# Designing a minibinder for an elongation factor P protein

A proline sat in a loop at the binding site, flanked by a lysine and close to strands bearing aromatic and charged side chains. The site belonged to the target, an elongation factor P C-terminal domain-containing protein from Candidatus Wolfebacteria. Nothing was measured: every structure and outcome here was computed.

Target sequence: MLSYNELRPGHFIVYEGSVCEVLEADFLRMQQRKPVMKVKLRDLMSGKVKETSFQQSNELEEAELERMKARFLYENKGEYWFDEAGNPKNRFKFSAQELGGKEQFLKPQTEVTALMFRDAFISVQLPVKMEFKVVMAPPAIRGNTSSGGTKQVEIETGAMINTPLFIEEGDVICVNTETGLYAERVEKA

Starting binder, 87 residues: GNKEELIEILRKLKAITENPNDTDAAPELQEEFYKIEGVDLEILVKISDLFTPFMWMMGTMKNEEEKEEARKEIIEAIEDLIKELEQ

Folding the sequences together gives this model.
């Protein structure tokens, strides 16, 4: 049992029959009212995000997840396929909705951690930082303030990343896969 | 045992790779392959690993010269594995 005031972003709980990831947790104490833990949850089985709140009277079950090394194989017709590292018959898939934007960073053989709950694959975790080759970068336009000093480039997976203006085609950049944000240039073209 | 079944899978994959007109052919063949029982783990991994570069070539690669080179490499890998199994 997990106490409602112990919830933190990154926790996994069983909520309404599904495993949910806590995305946000805000503890609210109002004068002369019982405290409330407001949370934003992602249902890992549907990919949907929901907001709710808990009080001391709510019973919370933390989801005990098993972790397994896996690798991304390919996408076909909206299905993103993975296998267990070293055991290719153990295959599983997710839709883009279930991946929640993580699919933008998947390239063949990307090593991931598969999350399992009661023998079912429910999610994958990518390495927090990953490196990508920039395959298209528009020219930097000096003095243009509408973009705030950034531009969008395309990385090798086809994803569009906001970067500093100095990033050029052929550079290798590090991206935080949890935020989708540019972190640094790893290698200049 | 299962040697002849594995070689048939590889010949089908080779044919698909030579004429890649159907995006479902390789995934469907992979499902047929996984139904074969008693496959040695080393061979299982080697055959399984041929499907990934094929799917990447068909779905993601855009440069036709690179795709043609990848196709030739996949075909060569298939042929080498068939020879290994026939020994």

The binder's second and third helices formed most of the starting interface, with its Y34, L44, V45 and S48 gathered around that proline, target P88. Each variant was built on the best design so far, called the baseline, and compared with it.

## 1. Q30E, L44F and D49I

Binder Q30 hydrogen-bonded to target Y74, L44 rested against target P88 and K89, and D49 formed a salt bridge with target R71. The predicted effect on binding was strongly unfavorable, and the variant was dropped. No reliable pose emerged. Losing the charge pair or crowding the proline loop could have been responsible.

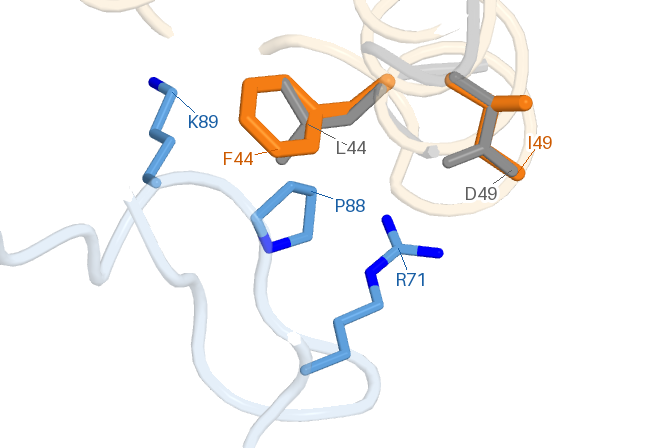
L44F and D49I laid onto the earlier pose near target R71, P88 and K89, with old side chains gray, new ones orange and target residues blue. Each close-up shows one of several predicted models, with close polar atoms joined by dashes; the discussion ignores those that don't recur across predictions.

## 2. D22E and T52N

Binder D22, in a loop, had no lasting target contact, while T52 in helix 3 lay against target L73 and P108. Binding-wise, the variant was predicted to be impaired and was set aside. Its placement was uncertain, so contacts could not explain the loss.

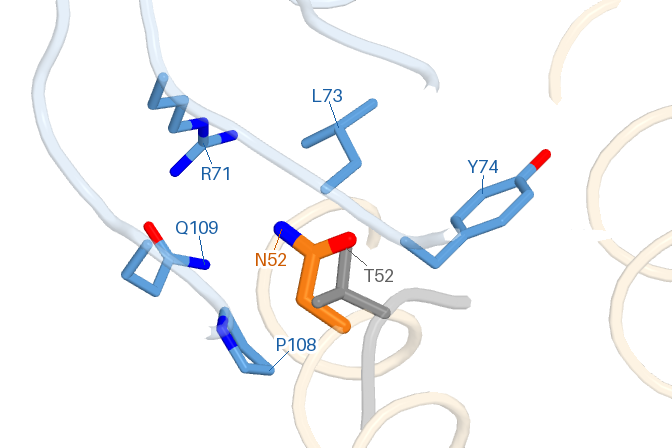
T52N near target L73 and P108.

## 3. V45I and K72L

Binder V45 touched target P88, whereas K72 in helix 4 made no persistent contact. This variant was a stronger predicted binder and became the baseline. I45 still met the proline, and L72 stayed off the interface. Isoleucine's extra carbon may have improved the nonpolar fit, although K72L could also have contributed.

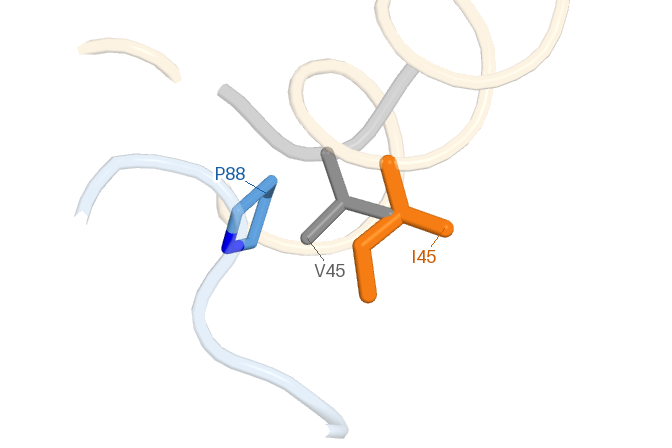
V45I beside target P88.

## 4. D24N and I45M

Binder D24 in helix 2 formed a salt bridge with target K77, and I45 leaned on target P88. The computed effect on binding was unfavorable, so the baseline stood. N24 kept a hydrogen bond to K77, while M45 reached target G86 as well as P88. The added reach apparently did not offset the lost charge or methionine's greater flexibility.

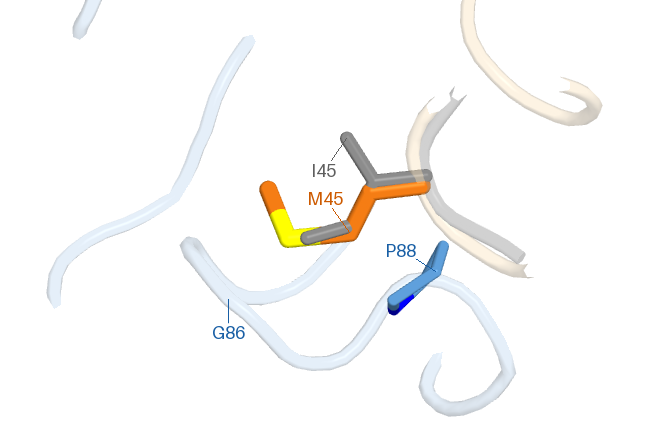
I45M beside target G86 and P88.

## 5. F51L and E66L

Binder F51 in helix 3 only grazed target Y74, and E66 in helix 4 had no regular partner. Predicted binding was severely impaired, and neither substitution was kept. The complex had no dependable pose. Such sparse original contacts explained little, though F51 may have supported the binder's own fold.

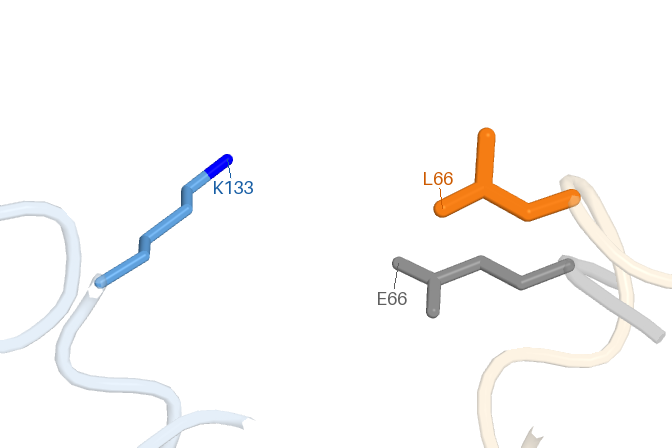
E66L with target K133.

## 6. I36D and T60Y

The backbone of binder loop residue I36 hydrogen-bonded to target K89, and T60 brushed target E156. The variant was a weaker binder than the baseline in the model and was discarded. D36 preserved the backbone bond, while Y60 only skimmed target F72, E75, Y80 and T157. Replacing a hydrophobic side chain with a charge may have carried a cost that those glancing contacts could not repay.

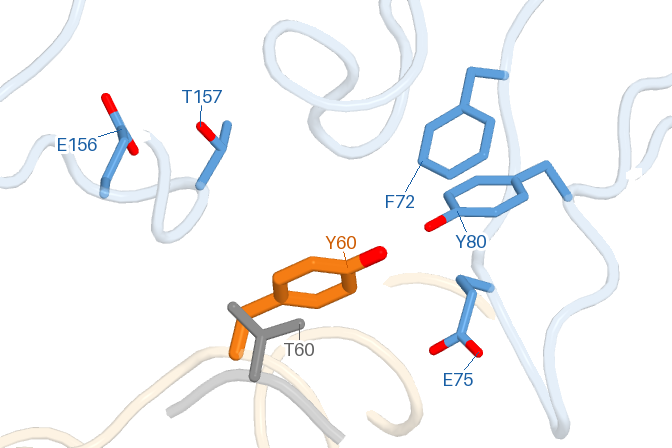
T60Y among target F72, E75, Y80, E156 and T157.

## 7. L44G and E66K

Binder L44 covered target P88 and K89, while E66 had no stable contact. The expected effect on binding was very unfavorable, leaving the baseline in place. No convincing pose was found. Glycine removed the side chain that met the loop and tends to loosen helices, a plausible cause, though the charge reversal was not tested separately.

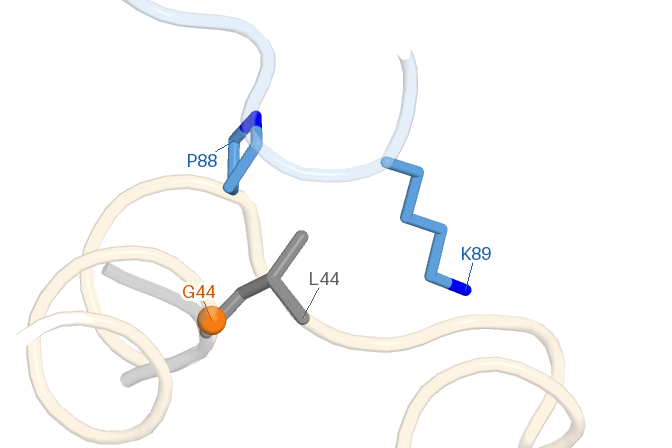
L44G beside target P88 and K89.

## 8. T23S and D49Y

Binder T23 lightly touched target N76 and K77, and D49 paired with target R71. In binding terms, the modelled variant was badly impaired and went no further. It could not be placed with confidence. Tyrosine offered the arginine no negative charge, which seemed a likelier problem than the modest change to serine.

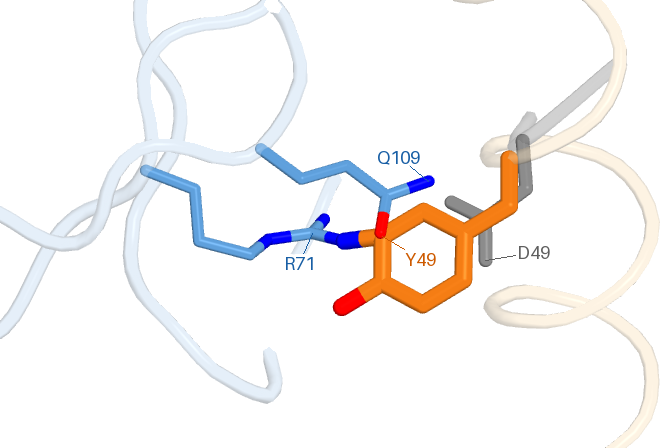
D49Y near target R71 and Q109.

## 9. L44E and D49W

Binder L44 sat against target P88 and K89, and D49 balanced the charge of target R71. The variant was predicted to bind more weakly than the baseline and was not retained. E44 kept both contacts and added a salt bridge to K89, while W49 lay against target R71 and Q109. However, the R71 salt bridge disappeared, as did a backbone hydrogen bond from binder Y34 to K89. The new interactions were apparently a poor trade.

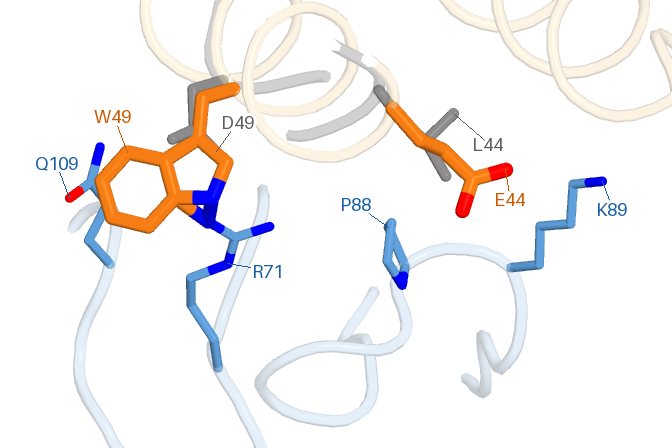
L44E and D49W with target R71, P88, K89 and Q109.

## 10. I45R and K62R

Binder I45 contacted target P88, and loop residue K62 formed a salt bridge with target E154. The effect on predicted binding was unfavorable, and the baseline remained. The pose was unreliable. Since K62R conserved the charge, a long, charged arginine beside the nonpolar proline was the more natural suspect.

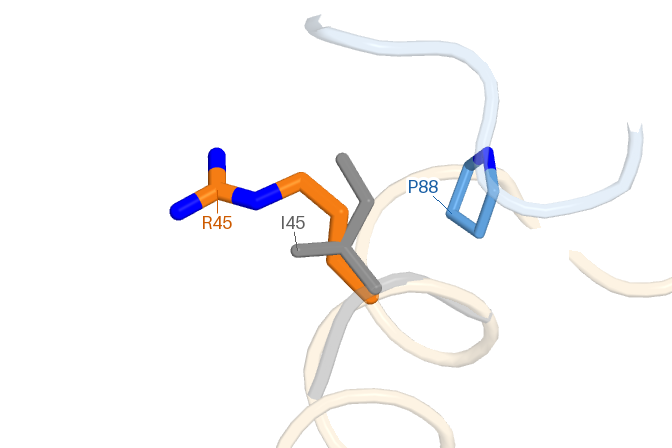
I45R beside target P88.

## 11. L44N and W56E

Binder L44 lay along target P88 and K89, while W56 in helix 3 rested on target K107, P108 and T157. Computed binding was heavily impaired, so both substitutions were abandoned. No trustworthy pose resulted. Making both side chains polar probably stripped nonpolar cover from the two target prolines.

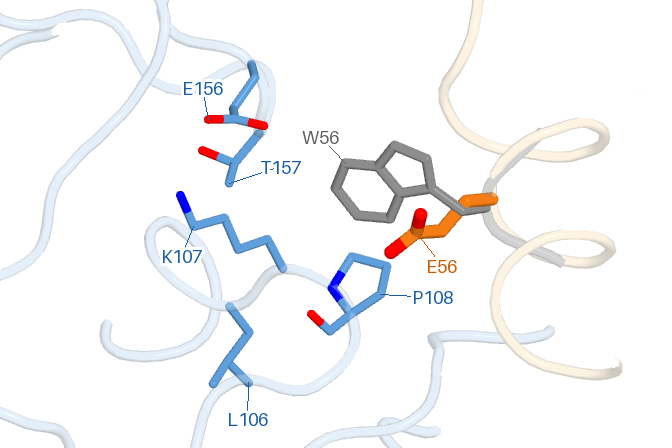
W56E laid onto the earlier pose near target K107, P108 and T157.

## 12. E31V and S48W

In this baseline, binder E31 made only slight contact with target R91, and S48 sat against target P88. The variant was a far weaker predicted binder and was rejected. Its position on the target was unresolved. Tryptophan may have been too bulky for the serine's space, though E31V also removed a charge near an arginine.

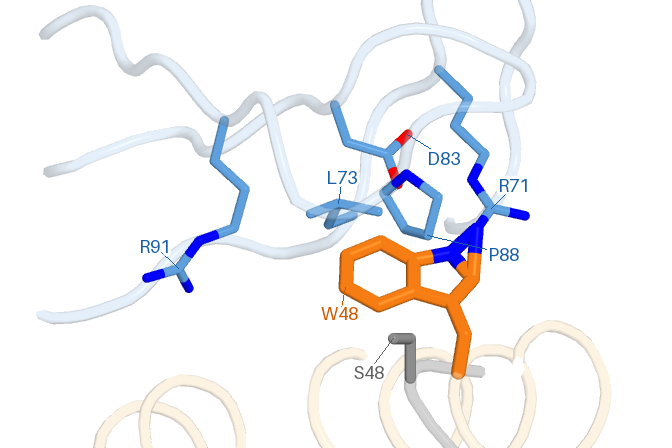
S48W among target R71, L73, D83, P88 and R91.

## 13. N21K, P27M and L41H

Binder loop residue N21 had no consistent contact, P27 in helix 2 grazed target N76, and L41 in helix 3 brushed target G86 and P88. The predicted effect on binding was strongly favorable, and all three substitutions entered the baseline.

M27 settled against target Y74, N76 and W81, H41 hydrogen-bonded to the G86 backbone, and binder T23 gained a hydrogen bond to N76. K21 found no partner. Methionine suits aromatic surfaces, and replacing proline may have steadied the helix, but no substitution could be credited alone.

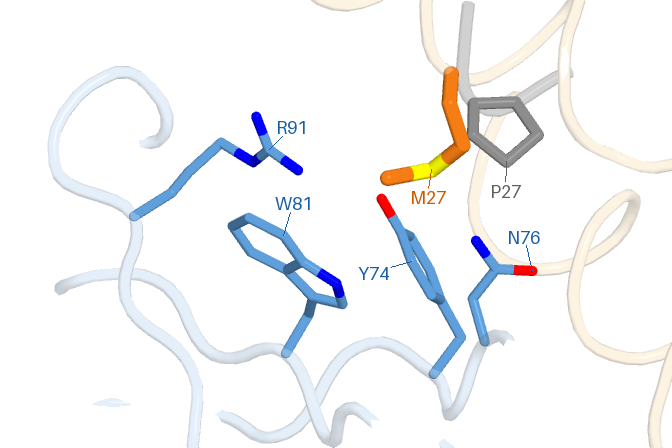
P27M with target Y74, N76, W81 and R91.

## 14. P53A and W56V

Binder P53 in helix 3 made no sustained contact, and W56 lay against target K107 and P108. Binding-wise, the variant was predicted to be improved, and it became the baseline. A53 stayed off the target, V56 kept only P108, and binder M27 lost its contact with target N76. Contacts did not explain the gain. Alanine may have regularized the helix while valine supplied enough nonpolar surface.

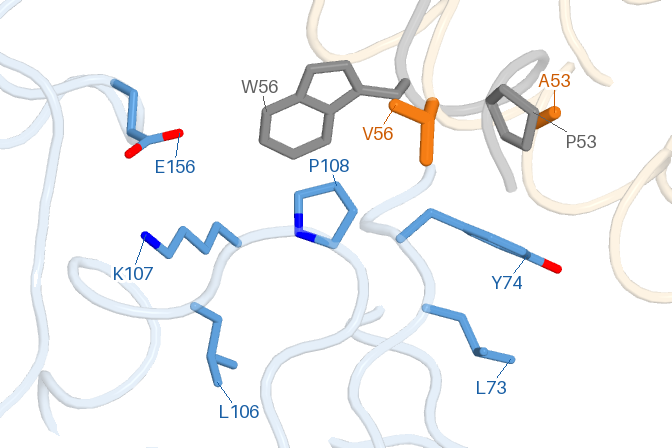
W56V and P53A near target L73, K107 and P108.

## 15. T23R, Y34D and T52V

Binder T23 hydrogen-bonded to target N76, Y34 spanned target P88, K89 and R91, and T52 touched target L73. Predicted binding was about the same as for the baseline, which was kept.

R23 bonded to target N76 and the E75 backbone, D34 formed a salt bridge with R91 and a backbone bond to K89, and V52 still met L73. Binder Q30 and I45 gained contacts with target R91 and G86, respectively. But M27 left target Y74 and W81, and Q30 lost its Y74 hydrogen bond, so gains and losses perhaps cancelled.

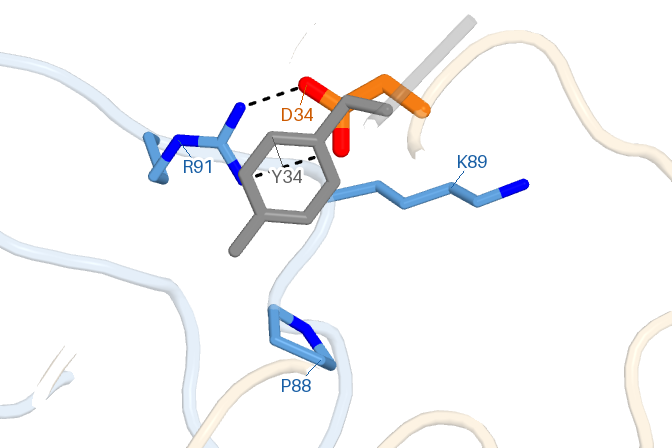
Y34D with target P88, K89 and R91.

## 16. Q30S, D49I and M55R

Binder Q30 hydrogen-bonded to target Y74, D49 paired with target R71, and M55 in helix 3 nestled against target Y74 and N76. The modelled effect on binding was sharply unfavorable, and the variant was dropped. No credible pose emerged. Disturbing two partners of Y74 while removing a salt bridge was probably too much.

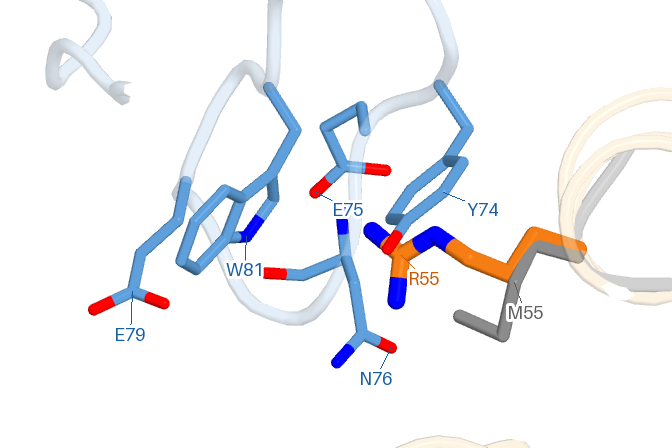
M55R laid onto the earlier pose near target Y74, N76 and W81.

## 17. T52N and E73A

Binder T52 rested on target L73, while binder E73 in helix 4 had no lasting contact. Computed binding was essentially unchanged, so the baseline stayed. N52 still met L73, and A73 remained off the interface. T52N had also appeared in the weaker variant 2, suggesting that the loss there depended on D22E or the earlier background.

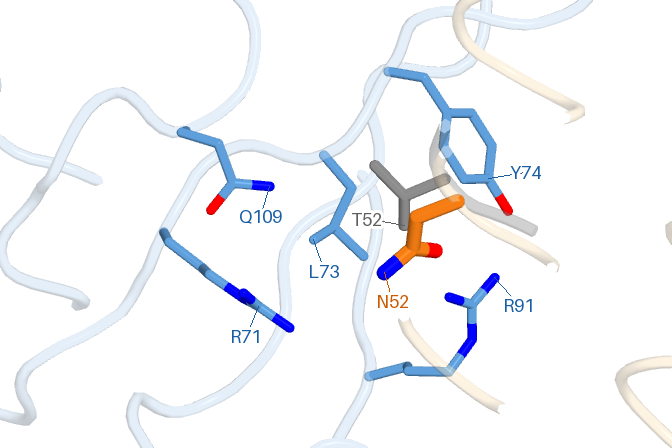
T52N near target R71, L73 and Y74.

## 18. T23A, D24Y and T60N

Binder T23 hydrogen-bonded to target N76, D24 formed a salt bridge with target K77, and T60 skimmed target P108. The variant was expected to bind more weakly than the baseline and was not adopted.

A23 and N60 only grazed target N76 and E75, respectively, while Y24 lay against K77 and hydrogen-bonded to it. Binder E31 gained a salt bridge to target R91, and Y34 a bond to the P88 backbone. However, M27 lost target Y74 and W81, and Q30 its Y74 bond, suggesting that helix 2 had shifted once its polar anchors changed.

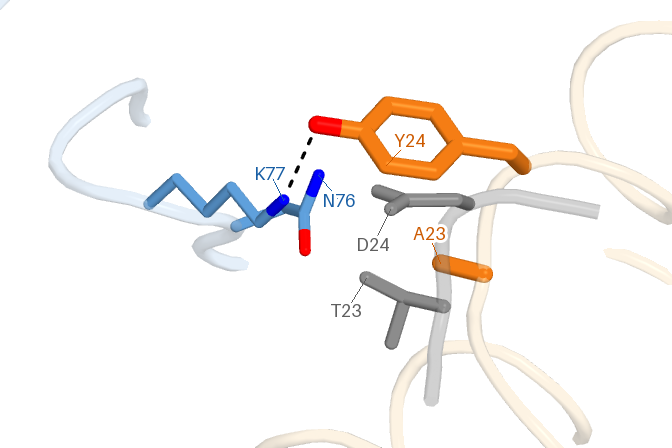
T23A and D24Y beside target N76 and K77.

## What the target wants from a binder

The best design was variant 14, carrying N21K, P27M, L41H, V45I, P53A, W56V and K72L. It had a confidently modelled interface and far better predicted binding than the start.

Final sequence: GNKEELIEILRKLKAITENPKDTDAAMELQEEFYKIEGVDHEILIKISDLFTAFMVMMGTMKNEEEKEEARLEIIEAIEDLIKELEQ

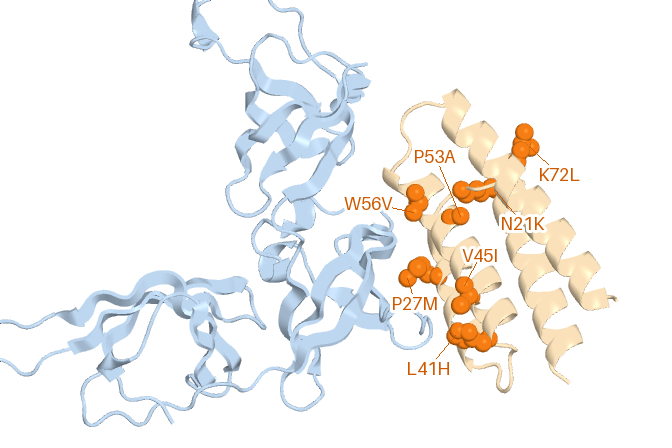
The final complex, with the target pale blue, the binder pale orange and side chains that differ from the start as orange spheres.

Substitutions always came in groups, so preferences at single positions remained inferences. Around target P88, the predictions favored leucine at binder position 44, isoleucine at 45 and a small residue at 48, alongside Y34 and the backbone bond from I36 to target K89. Target Y74 was best served by binder M55, a hydrogen bond from Q30, and M27, which also reached target W81. Valine at binder position 56 sufficed against target P108, while position 52 tolerated threonine, valine or asparagine against target L73 in the final background.

The favored polar contacts paired binder D24 with target K77, D49 with R71, K62 with E154, and T23 with N76. The predictions argued against replacing either aspartate, adding bulk at binder position 48, or putting charges at positions 44, 45, 55 and 56.